# A helical minibinder against a MazG domain protein

We begin with a 65-residue minibinder of three helices, which rested mainly through its first and third helices on a MazG nucleotide pyrophosphohydrolase domain protein.

Target sequence: MNKTIQELVPLIQEWAKERGIFDKSTPFDQLLKTHEEVGELIKACYDNDKPAIQDAIGDVMVTLINYCYKKRIDVLEQINDVLTFERKRENSKVVLALSIQDSLTRLMNANFRLLGIGGETPFLYFYEIITMIGYLDDIAFLESTTIEECLNIAYNEIKNRKGKMINRKFIKDEK

Starting binder: SIEDLVKKIVDQLYSVTDPEELKKVVDRAIKELEKEIEKNKDDEKFQRIGTKVLKALKFLEEELD

This is the structural model for those sequences.
């Protein structure tokens, strides 16, 4: 049974909380995980592999949801803002995925610099979050899918997954 | 457009590493955005996004003080 994004976000946040992700990692640790997942997305787009693209979109979204939670950014609000931003049209999935990497790099730099100023501050990062989500939505559209469908796939894979935090990373148990 | 203005503000913030210069950039961005929000009262998208950005900038301003 598929859930709405509104239903999925709290469930994903609760999953992350139960596994210690929020207590045992920094917001930047989540962006490092985002970087890993964007790498998988770029490869999946280059390979034109729809199941891998769907998996990667969902995984990127999970990391962004967790990042937003740590930064006290309302990720549902950011998804809604995607509907209001006009974006330049791009029909290449690879270019879109590379554009996500560009946006992520800017976010990682800003997060690192501003963290040094005095703590975790809600900030203009929503622009880069909205931008990345928008490009994810564009890729999903080109693949005849949705972010919501991709998130359902991701949630169904993680909801019973067990593991523990080691060295600020979530290490899944073997299944 | 609000997208262009937000991008400009974000680019300015990304270009600065010195905390004192960052304070100046934030102050100028707040003033410019307040002016543009008032100028664009009839643009619902500008109001919504602009107000959100302004709130974030003011929060950052307080953290830098």
């Amino acid at each position: 049974m598929n859930k709405t994004i509104q239903e999925l976000v709290p469930l994903i946040q609760e999953w992350a909380k139960e596994r210690g992700i929020f207590d045992k990692s920094t917001p930047f640790d989540q962006l490092l995980k985002t970087h890993e997942e964007v790498g998988e997305l770029i490869k999946a787009c280059y390979d034109n592999d729809k199941p891998a693209i769907q998996d990667a979109i969902g995984d990127v979204m999970v990391t962004l949801i967790n990042y937003c939670y740590k930064k006290r950014i309302d990720v549902l609000e950011q998804i809604n803002d995607v509907l209001t931003f006009e974006r330049k049209r791009e029909n290449s999935k690879v270019v879109l995925a590379l554009s996500i990497q560009d946006s992520l790099t800017r976010l990682m730099n800003a997060n690192f610099r501003l963290l040094g100023i005095g703590g975790e501050t809600p900030f203009l990062y929503f622009y880069e979050i909205i931008t990345m989500i928008g490009y994810l939505d564009d890729i999903a559209f080109l693949e005849s899918t949705t972010i919501e469908e991709c998130l359902n796939i991701a949630y169904n894979e993680i909801k019973n997954r067990k593991g523990k935090m080691i060295n600020r990373k979530f290490i899944k148990d073997e299944k | 457009s609000i997208e262009d203005l937000v991008k400009k503000i974000v680019d300015q913030l990304y270009s600065v590493t010195d905390p004192e210069e960052l304070k100046k950039v934030v102050d100028r961005a707040i003033k410019e955005l307040e002016k543009e929000i008032e100028k664009n009262k009839d643009d619902e998208k500008f109001q919504r996004i602009g107000t959100k950005v302004l709130k974030a900038l003011k929060f950052l301003e307080e953290e830098l003080d």

On the binder's first helix, Val6, Val10 and Leu13 covered the target's hydrophobic patch of Phe123, Leu124 and Tyr127, while Tyr14 hydrogen-bonded to target Glu128. On the third, Lys45 and Ile49 lay against target Phe85, and Arg48 and Lys52 formed salt bridges with target Asp81. As we go, every residue numbered above 65 is the target's, and the rest are the binder's.

All structures and changes in binding here were predicted by computer, and none was measured experimentally. Each variant was built on the best design so far, which I'll call the parent.

## The third helix and its neighbors

Lys45Asn/Ile49Pro ranked lower than the parent. Both original residues had touched target Phe85, but the variant could not be placed reliably, so its contacts were unknown. Proline lacks a backbone NH and may have disrupted the helix.

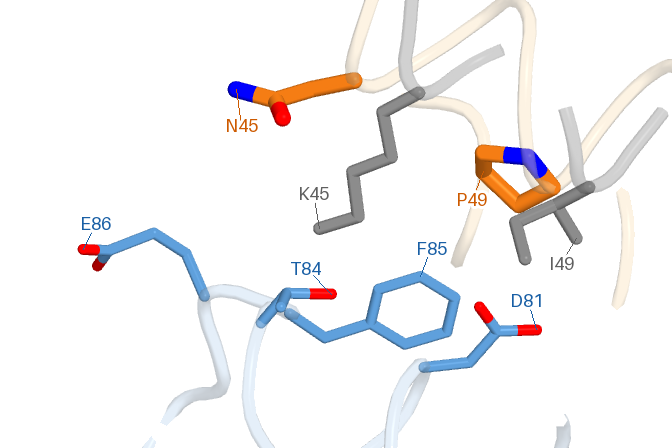
Lys45Asn/Ile49Pro near target Asp81 and Phe85, with old side chains gray, new ones orange and target residues blue. Dashes in these pictures mark polar contacts in a single prediction; the text follows the consensus of the predictions, so the two can differ.

Thr17Trp/Lys45His/Ala56Val was also disfavored by the calculation. In the parent, these positions had grazed target Arg113 from a loop and contacted Phe85 and Phe123, respectively. With no trustworthy arrangement for the variant, the cause stayed open.

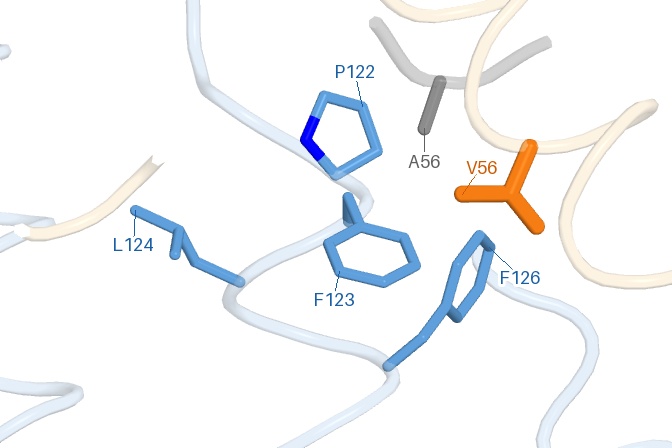
Ala56Val beside target Pro122, Phe123 and Phe126.

Leu13Met/Arg48His/Ala56Phe/Glu63Asp gave a predicted gain and became the parent. Met13 added target Leu124 to its Phe123 contact, and Phe56 reached both Phe123 and Phe126, though Val53 lost Phe126. His48 traded the Asp81 salt bridge for a hydrogen bond and met Phe85, while Asp63 had no stable partner. Broader hydrophobic coverage plausibly helped, but no single change could be credited.

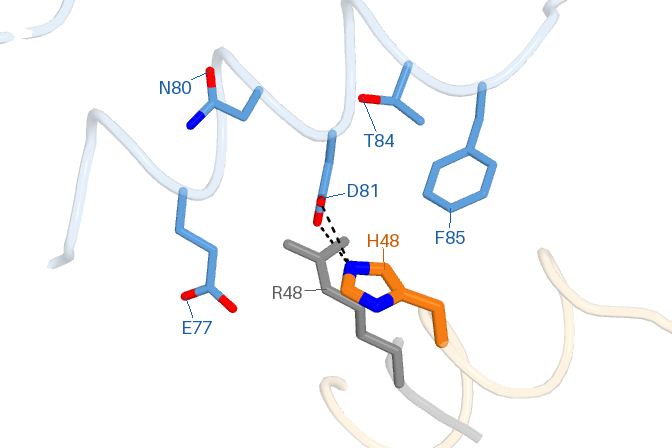
Arg48His near target Asp81 and Phe85.

## Around the target's aromatic patch

Val10Ala/Val53Phe ranked higher and was carried forward. Val53 had touched only target Phe123, whereas the phenylalanine also reached Phe126, Tyr127 and Ile130. The smaller Ala10 kept Tyr127 but gave up Phe123 and Leu124, and Lys7 settled against Tyr127. The changes may have been complementary, one making room for the other.

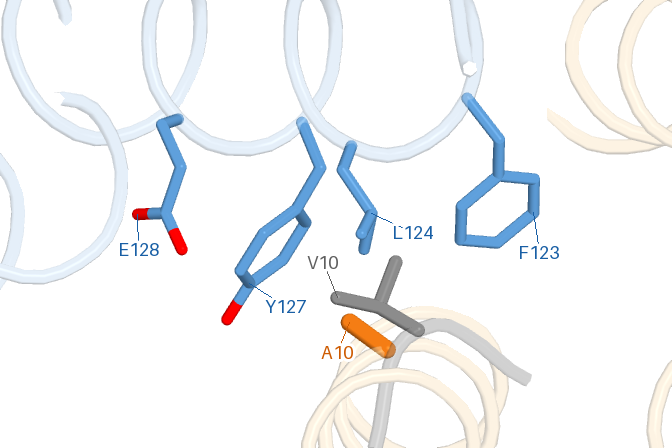
Val10Ala facing target Phe123, Leu124 and Tyr127.

Glu44Asn/Leu57Lys brought a large predicted loss. Position 44 let go of target Phe85, position 57 let go of Phe123, and the binder shifted, losing the hydrogen bond from Lys45 to the Glu86 backbone. A charged lysine was probably a poor substitute for leucine beside that nonpolar patch.

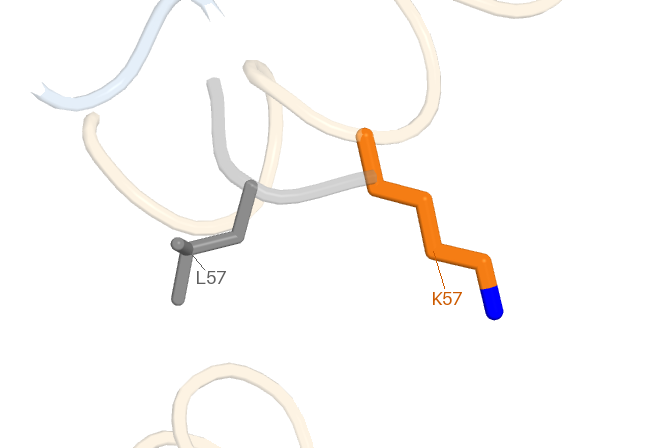
Leu57Lys, with the old binder overlaid on the new pose and no target residue near enough to draw.

Lys45Thr/Leu60Phe ranked far lower. Lys45 had engaged target Phe85 and the Glu86 backbone, and Leu60 had rested on Thr121. The modelled complex was too uncertain to show what replaced those contacts.

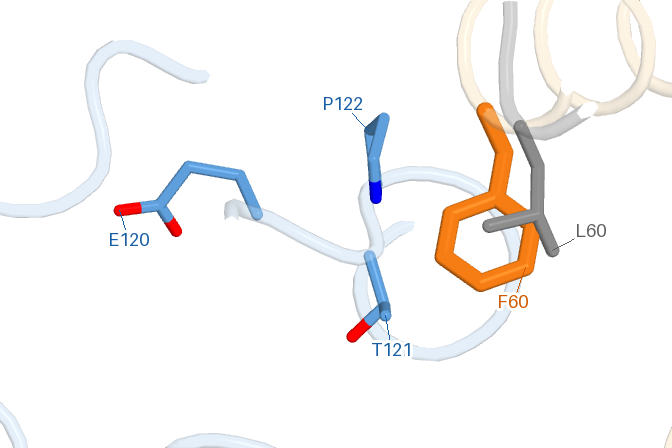
Leu60Phe beside target Glu120, Thr121 and Pro122.

The calculation strongly disfavored Tyr14Phe/Val16Leu/Lys45Leu/Leu57Phe. The changes removed the hydroxyl that bonded to target Glu128 and the amine that bonded to the Glu86 backbone, and added bulk near Arg113 and Phe123. No dependable placement emerged, leaving the culprit unidentified.

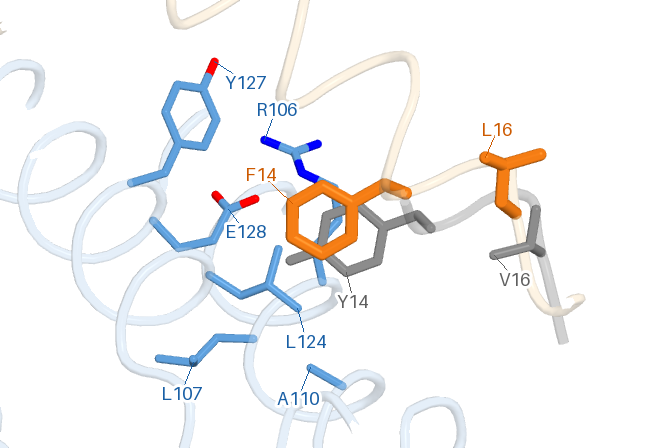
Tyr14Phe/Val16Leu with target Arg106, Leu124 and Glu128.

Tyr14Arg/Ile49Arg/Phe53Met ranked far below the parent. Notice that this happened despite new salt bridges, from Arg14 to target Glu128 and from Arg49 to Asp81. Arg14 also sat close to the positive Arg106, and Met53 retained only Phe123 of the ring's partners. Repulsion and looser packing may have outweighed the new pairings.

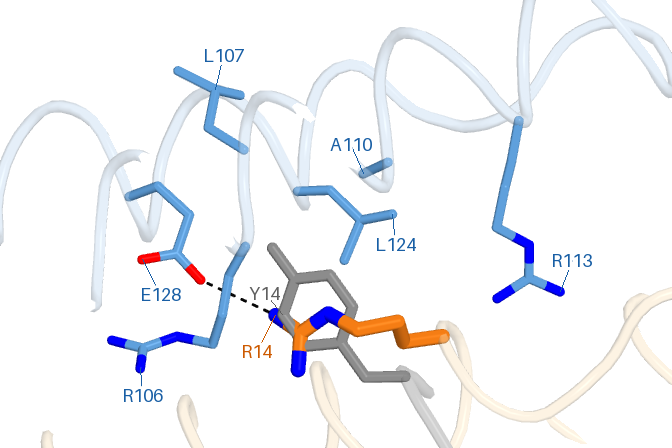
Tyr14Arg near target Arg106, Arg113 and Glu128.

Lys45Tyr/Phe53Ala left the ranking about unchanged, so the parent stayed. Tyr45 kept target Phe85 without the Glu86 hydrogen bond. Ala53 touched only Phe123, while Lys52 regained Phe126. Either the large ring at 53 mattered less than its contacts suggested, or the other adjustments compensated.

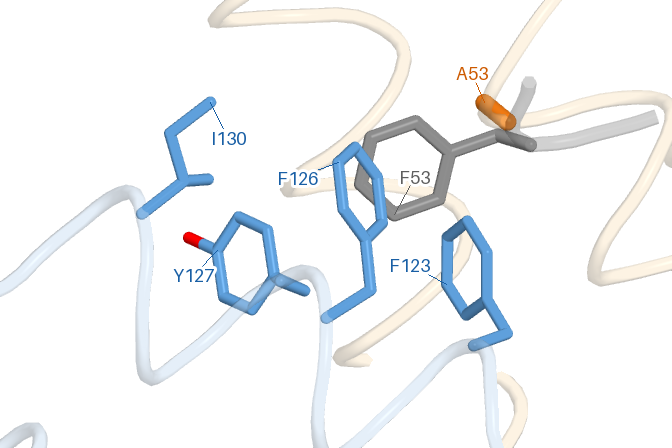
Phe53Ala facing target Phe123, Phe126, Tyr127 and Ile130.

## The target's Thr121 loop and the adjoining helix

Leu60Glu was favored by the calculation and entered the parent. Here we can credit one change. Leucine had contacted target Thr121, and glutamate reached Pro122 as well. This spot lay at the start of a target helix, where exposed backbone NH groups often welcome a negative charge, which may explain the preference.

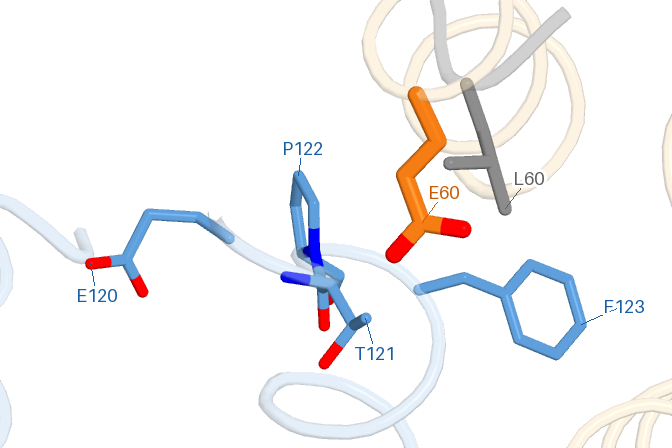
Leu60Glu beside target Thr121, Pro122 and Phe123.

Val6Leu/Phe56Ala produced a predicted gain and was kept. Leu6 added target Phe85 to Phe123 and Tyr127, while alanine, restored at 56, still touched Pro122, Phe123 and Phe126. Glu3 took over Lys45's contacts with Phe85 and the Glu86 backbone. So Phe56, although it had arrived in a favored variant, appeared dispensable here.

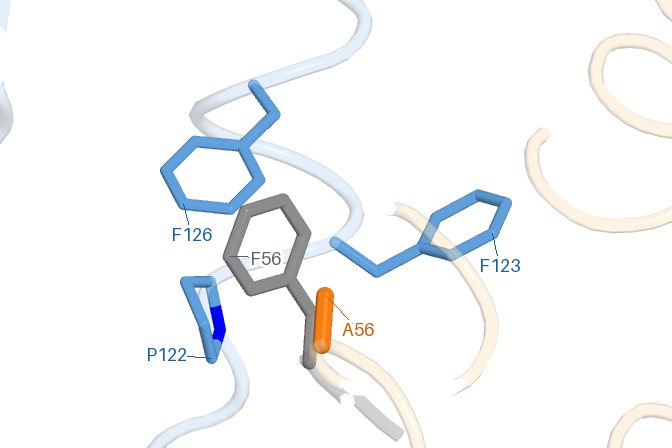
Phe56Ala against target Pro122, Phe123 and Phe126.

## Between target Arg106 and Glu128

Ala10Asp/Phe53Met was strongly disfavored. Asp10 kept target Tyr127 and formed a salt bridge with Arg106, but approached the negative Glu128. Met53 lost Tyr127 and Ile130, and Glu3 lost its hold on Phe85 and Glu86. A carboxylate crowded beside Glu128 may have been costly, though its effect could not be separated from the methionine's.

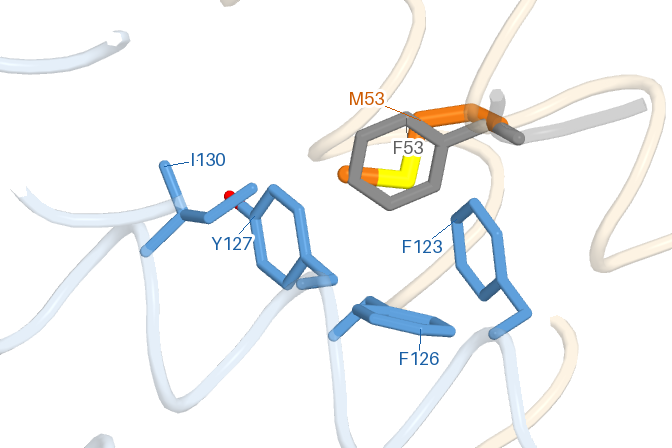
Phe53Met with target Phe123, Phe126, Tyr127 and Ile130.

Leu6Met/Tyr14Ser ranked about level with the parent and was not retained. Met6 had the same partners as leucine. Ser14 hydrogen-bonded to target Arg106 but no longer reached Leu124 or Glu128, suggesting that those tyrosine contacts were not essential.

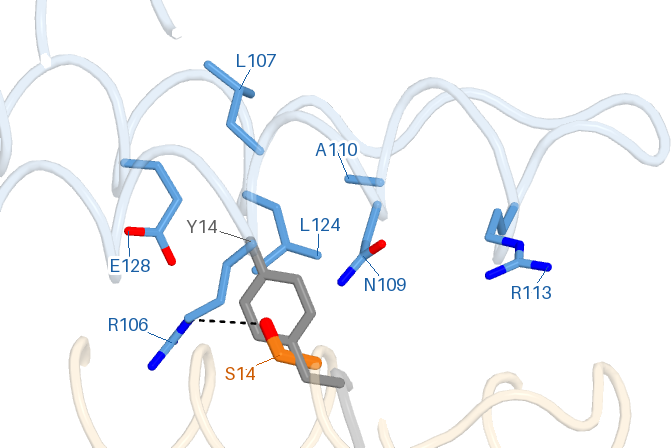
Tyr14Ser near target Arg106, Leu124 and Glu128.

Tyr14His/His48Arg made no appreciable predicted difference, and the parent stood. Like tyrosine, His14 hydrogen-bonded to target Arg106 and Glu128 and touched Leu124. Arg48 turned the Asp81 hydrogen bond back into a salt bridge and bonded to Thr84, without evident benefit.

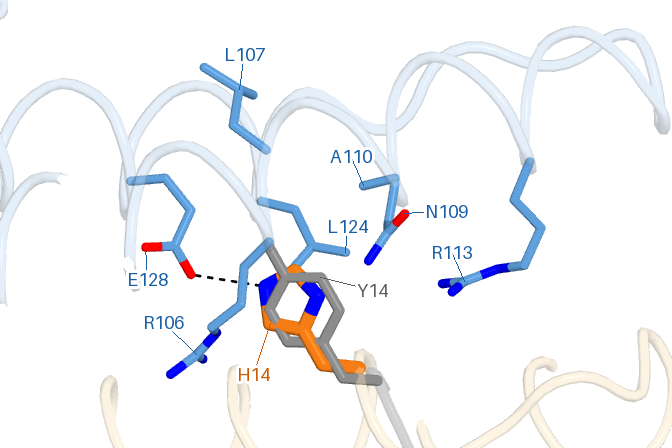
Tyr14His, from the paired variant, near target Arg106 and Glu128.

Tyr14His alone was likewise neutral in the calculation and was set aside. Histidine again linked target Arg106 and Glu128, apparently standing in for tyrosine. Taken with the previous variant, this implied that histidine and arginine served about equally at 48.

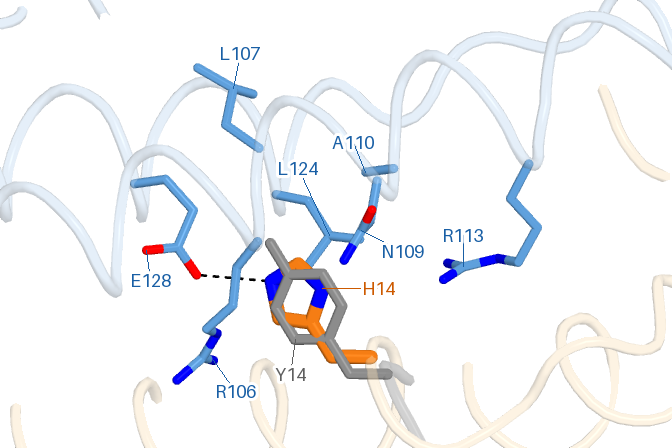
Tyr14His on its own, with target Arg106, Leu124 and Glu128.

## The edges of the interface

Ile2Leu/Asp4Lys/Asp63Gln ranked higher and became the parent. None of these positions had held a lasting target contact, and 2 and 4 still did not. Gln63, however, lay against target Gly119 and Glu120 and hydrogen-bonded to the Glu120 backbone, while Glu60 gained a bond to the Phe123 backbone. A longer, neutral side chain plausibly suited this acidic loop, although indirect help from the other changes remained possible.

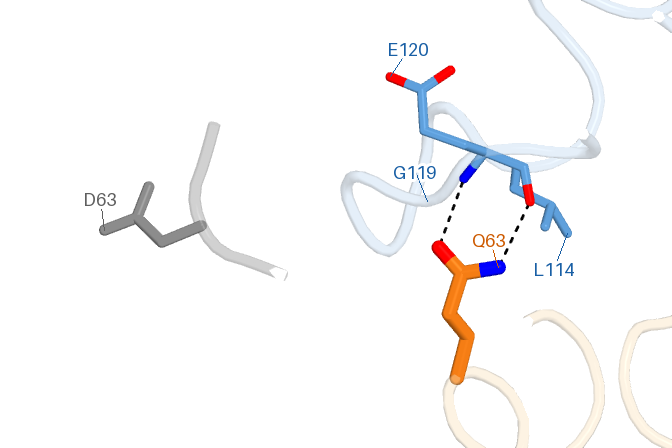
Asp63Gln near target Gly119 and Glu120, with the old binder overlaid on the new pose.

Lys7Met/Ala10Glu/Ile49Leu/Phe59Ser gave a predicted loss. Met7 and Ser59 only brushed their predecessors' partners, target Tyr127 and Pro122, whereas Leu49 preserved isoleucine's contacts. Glu10 paired with Arg106 but sat near Glu128, as aspartate had, and Tyr14 lost Leu124 and its bond to the Arg106 backbone. Both thinner packing and charge conflict may have contributed.

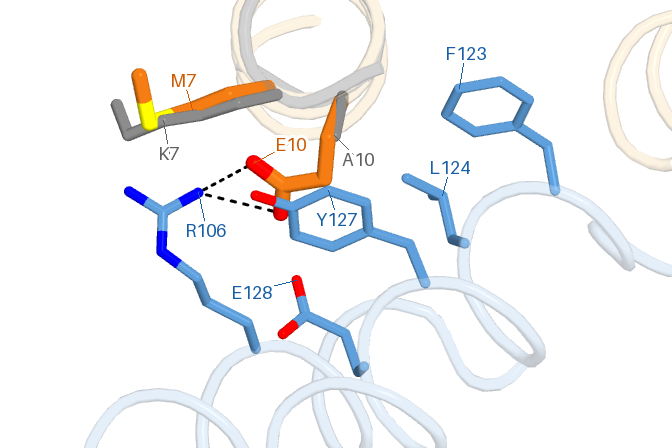
Lys7Met/Ala10Glu near target Arg106, Tyr127 and Glu128.

Lys52Ser/Ala56Tyr ranked far lower. Ser52 kept target Phe126 but surrendered salt bridges with Glu77 and Asp81 and a hydrogen bond to Gln78. Tyr56 reached out to Ile73 and the Asp74 backbone, while Glu3 and Leu6 came away from Phe85. Since an earlier parent had accommodated a ring at 56, the lost lysine network seemed the likelier cause, though it was not tested alone.

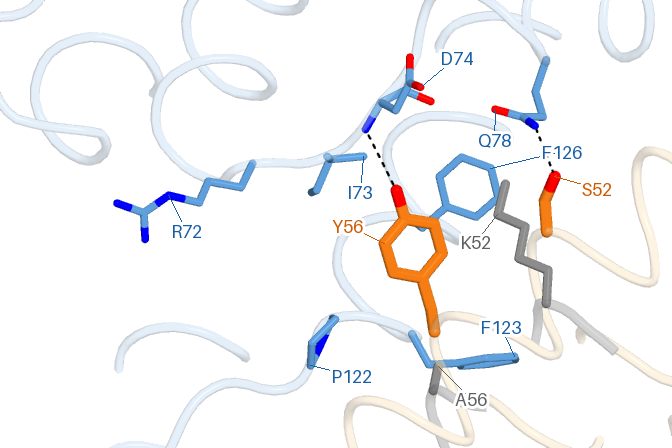
Lys52Ser/Ala56Tyr with target Ile73, Asp74, Gln78 and Phe126.

## What this target wants from a binder

The best design was the one made by Ile2Leu/Asp4Lys/Asp63Gln. It ranked far higher than the start, from which it differed by Ile2Leu/Asp4Lys/Val6Leu/Val10Ala/Leu13Met/Arg48His/Val53Phe/Leu60Glu/Glu63Gln, and its interface was predicted with confidence.

Final binder: SLEKLLKKIADQMYSVTDPEELKKVVDRAIKELEKEIEKNKDDEKFQHIGTKFLKALKFEEEQLD

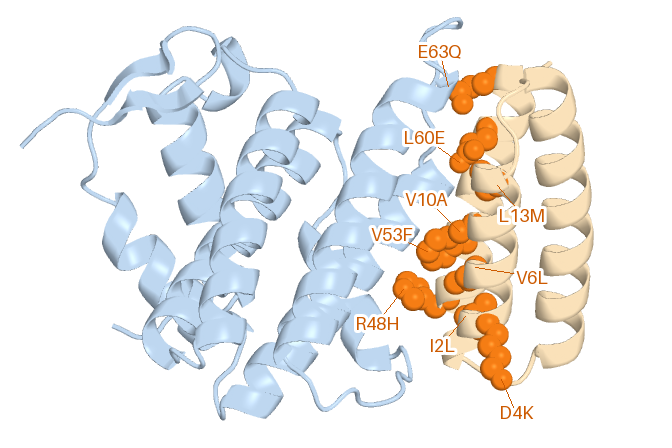
The final complex, with the target pale blue, the binder pale orange and side chains differing from the start as orange spheres.

So what should we take away? The predictions favored a hydrophobic center over target Phe123, Leu124, Phe126 and Tyr127, supplied by binder Leu6, Met13, Phe53 and Leu57, with small alanines at 10 and 56. Bulk was not always required, since alanine at 53 was tolerated alongside Tyr45.

Around that center, they favored polar side chains matched to their surroundings: Lys52 toward target Glu77 and Asp81, histidine or arginine at 48, glutamate at 60 by the start of the target helix, and glutamine at 63 along the loop. Position 14 accepted neutral hydrogen-bonding residues, namely tyrosine, histidine and serine.

The disfavored variants suggested avoiding charges at 10 or 14, where attracting one of target Arg106 and Glu128 meant approaching the other. They also argued against lysine at 57, proline within the third helix and shortening Lys52. Each of those changes came with others, so these cautions remained inferences from the predictions.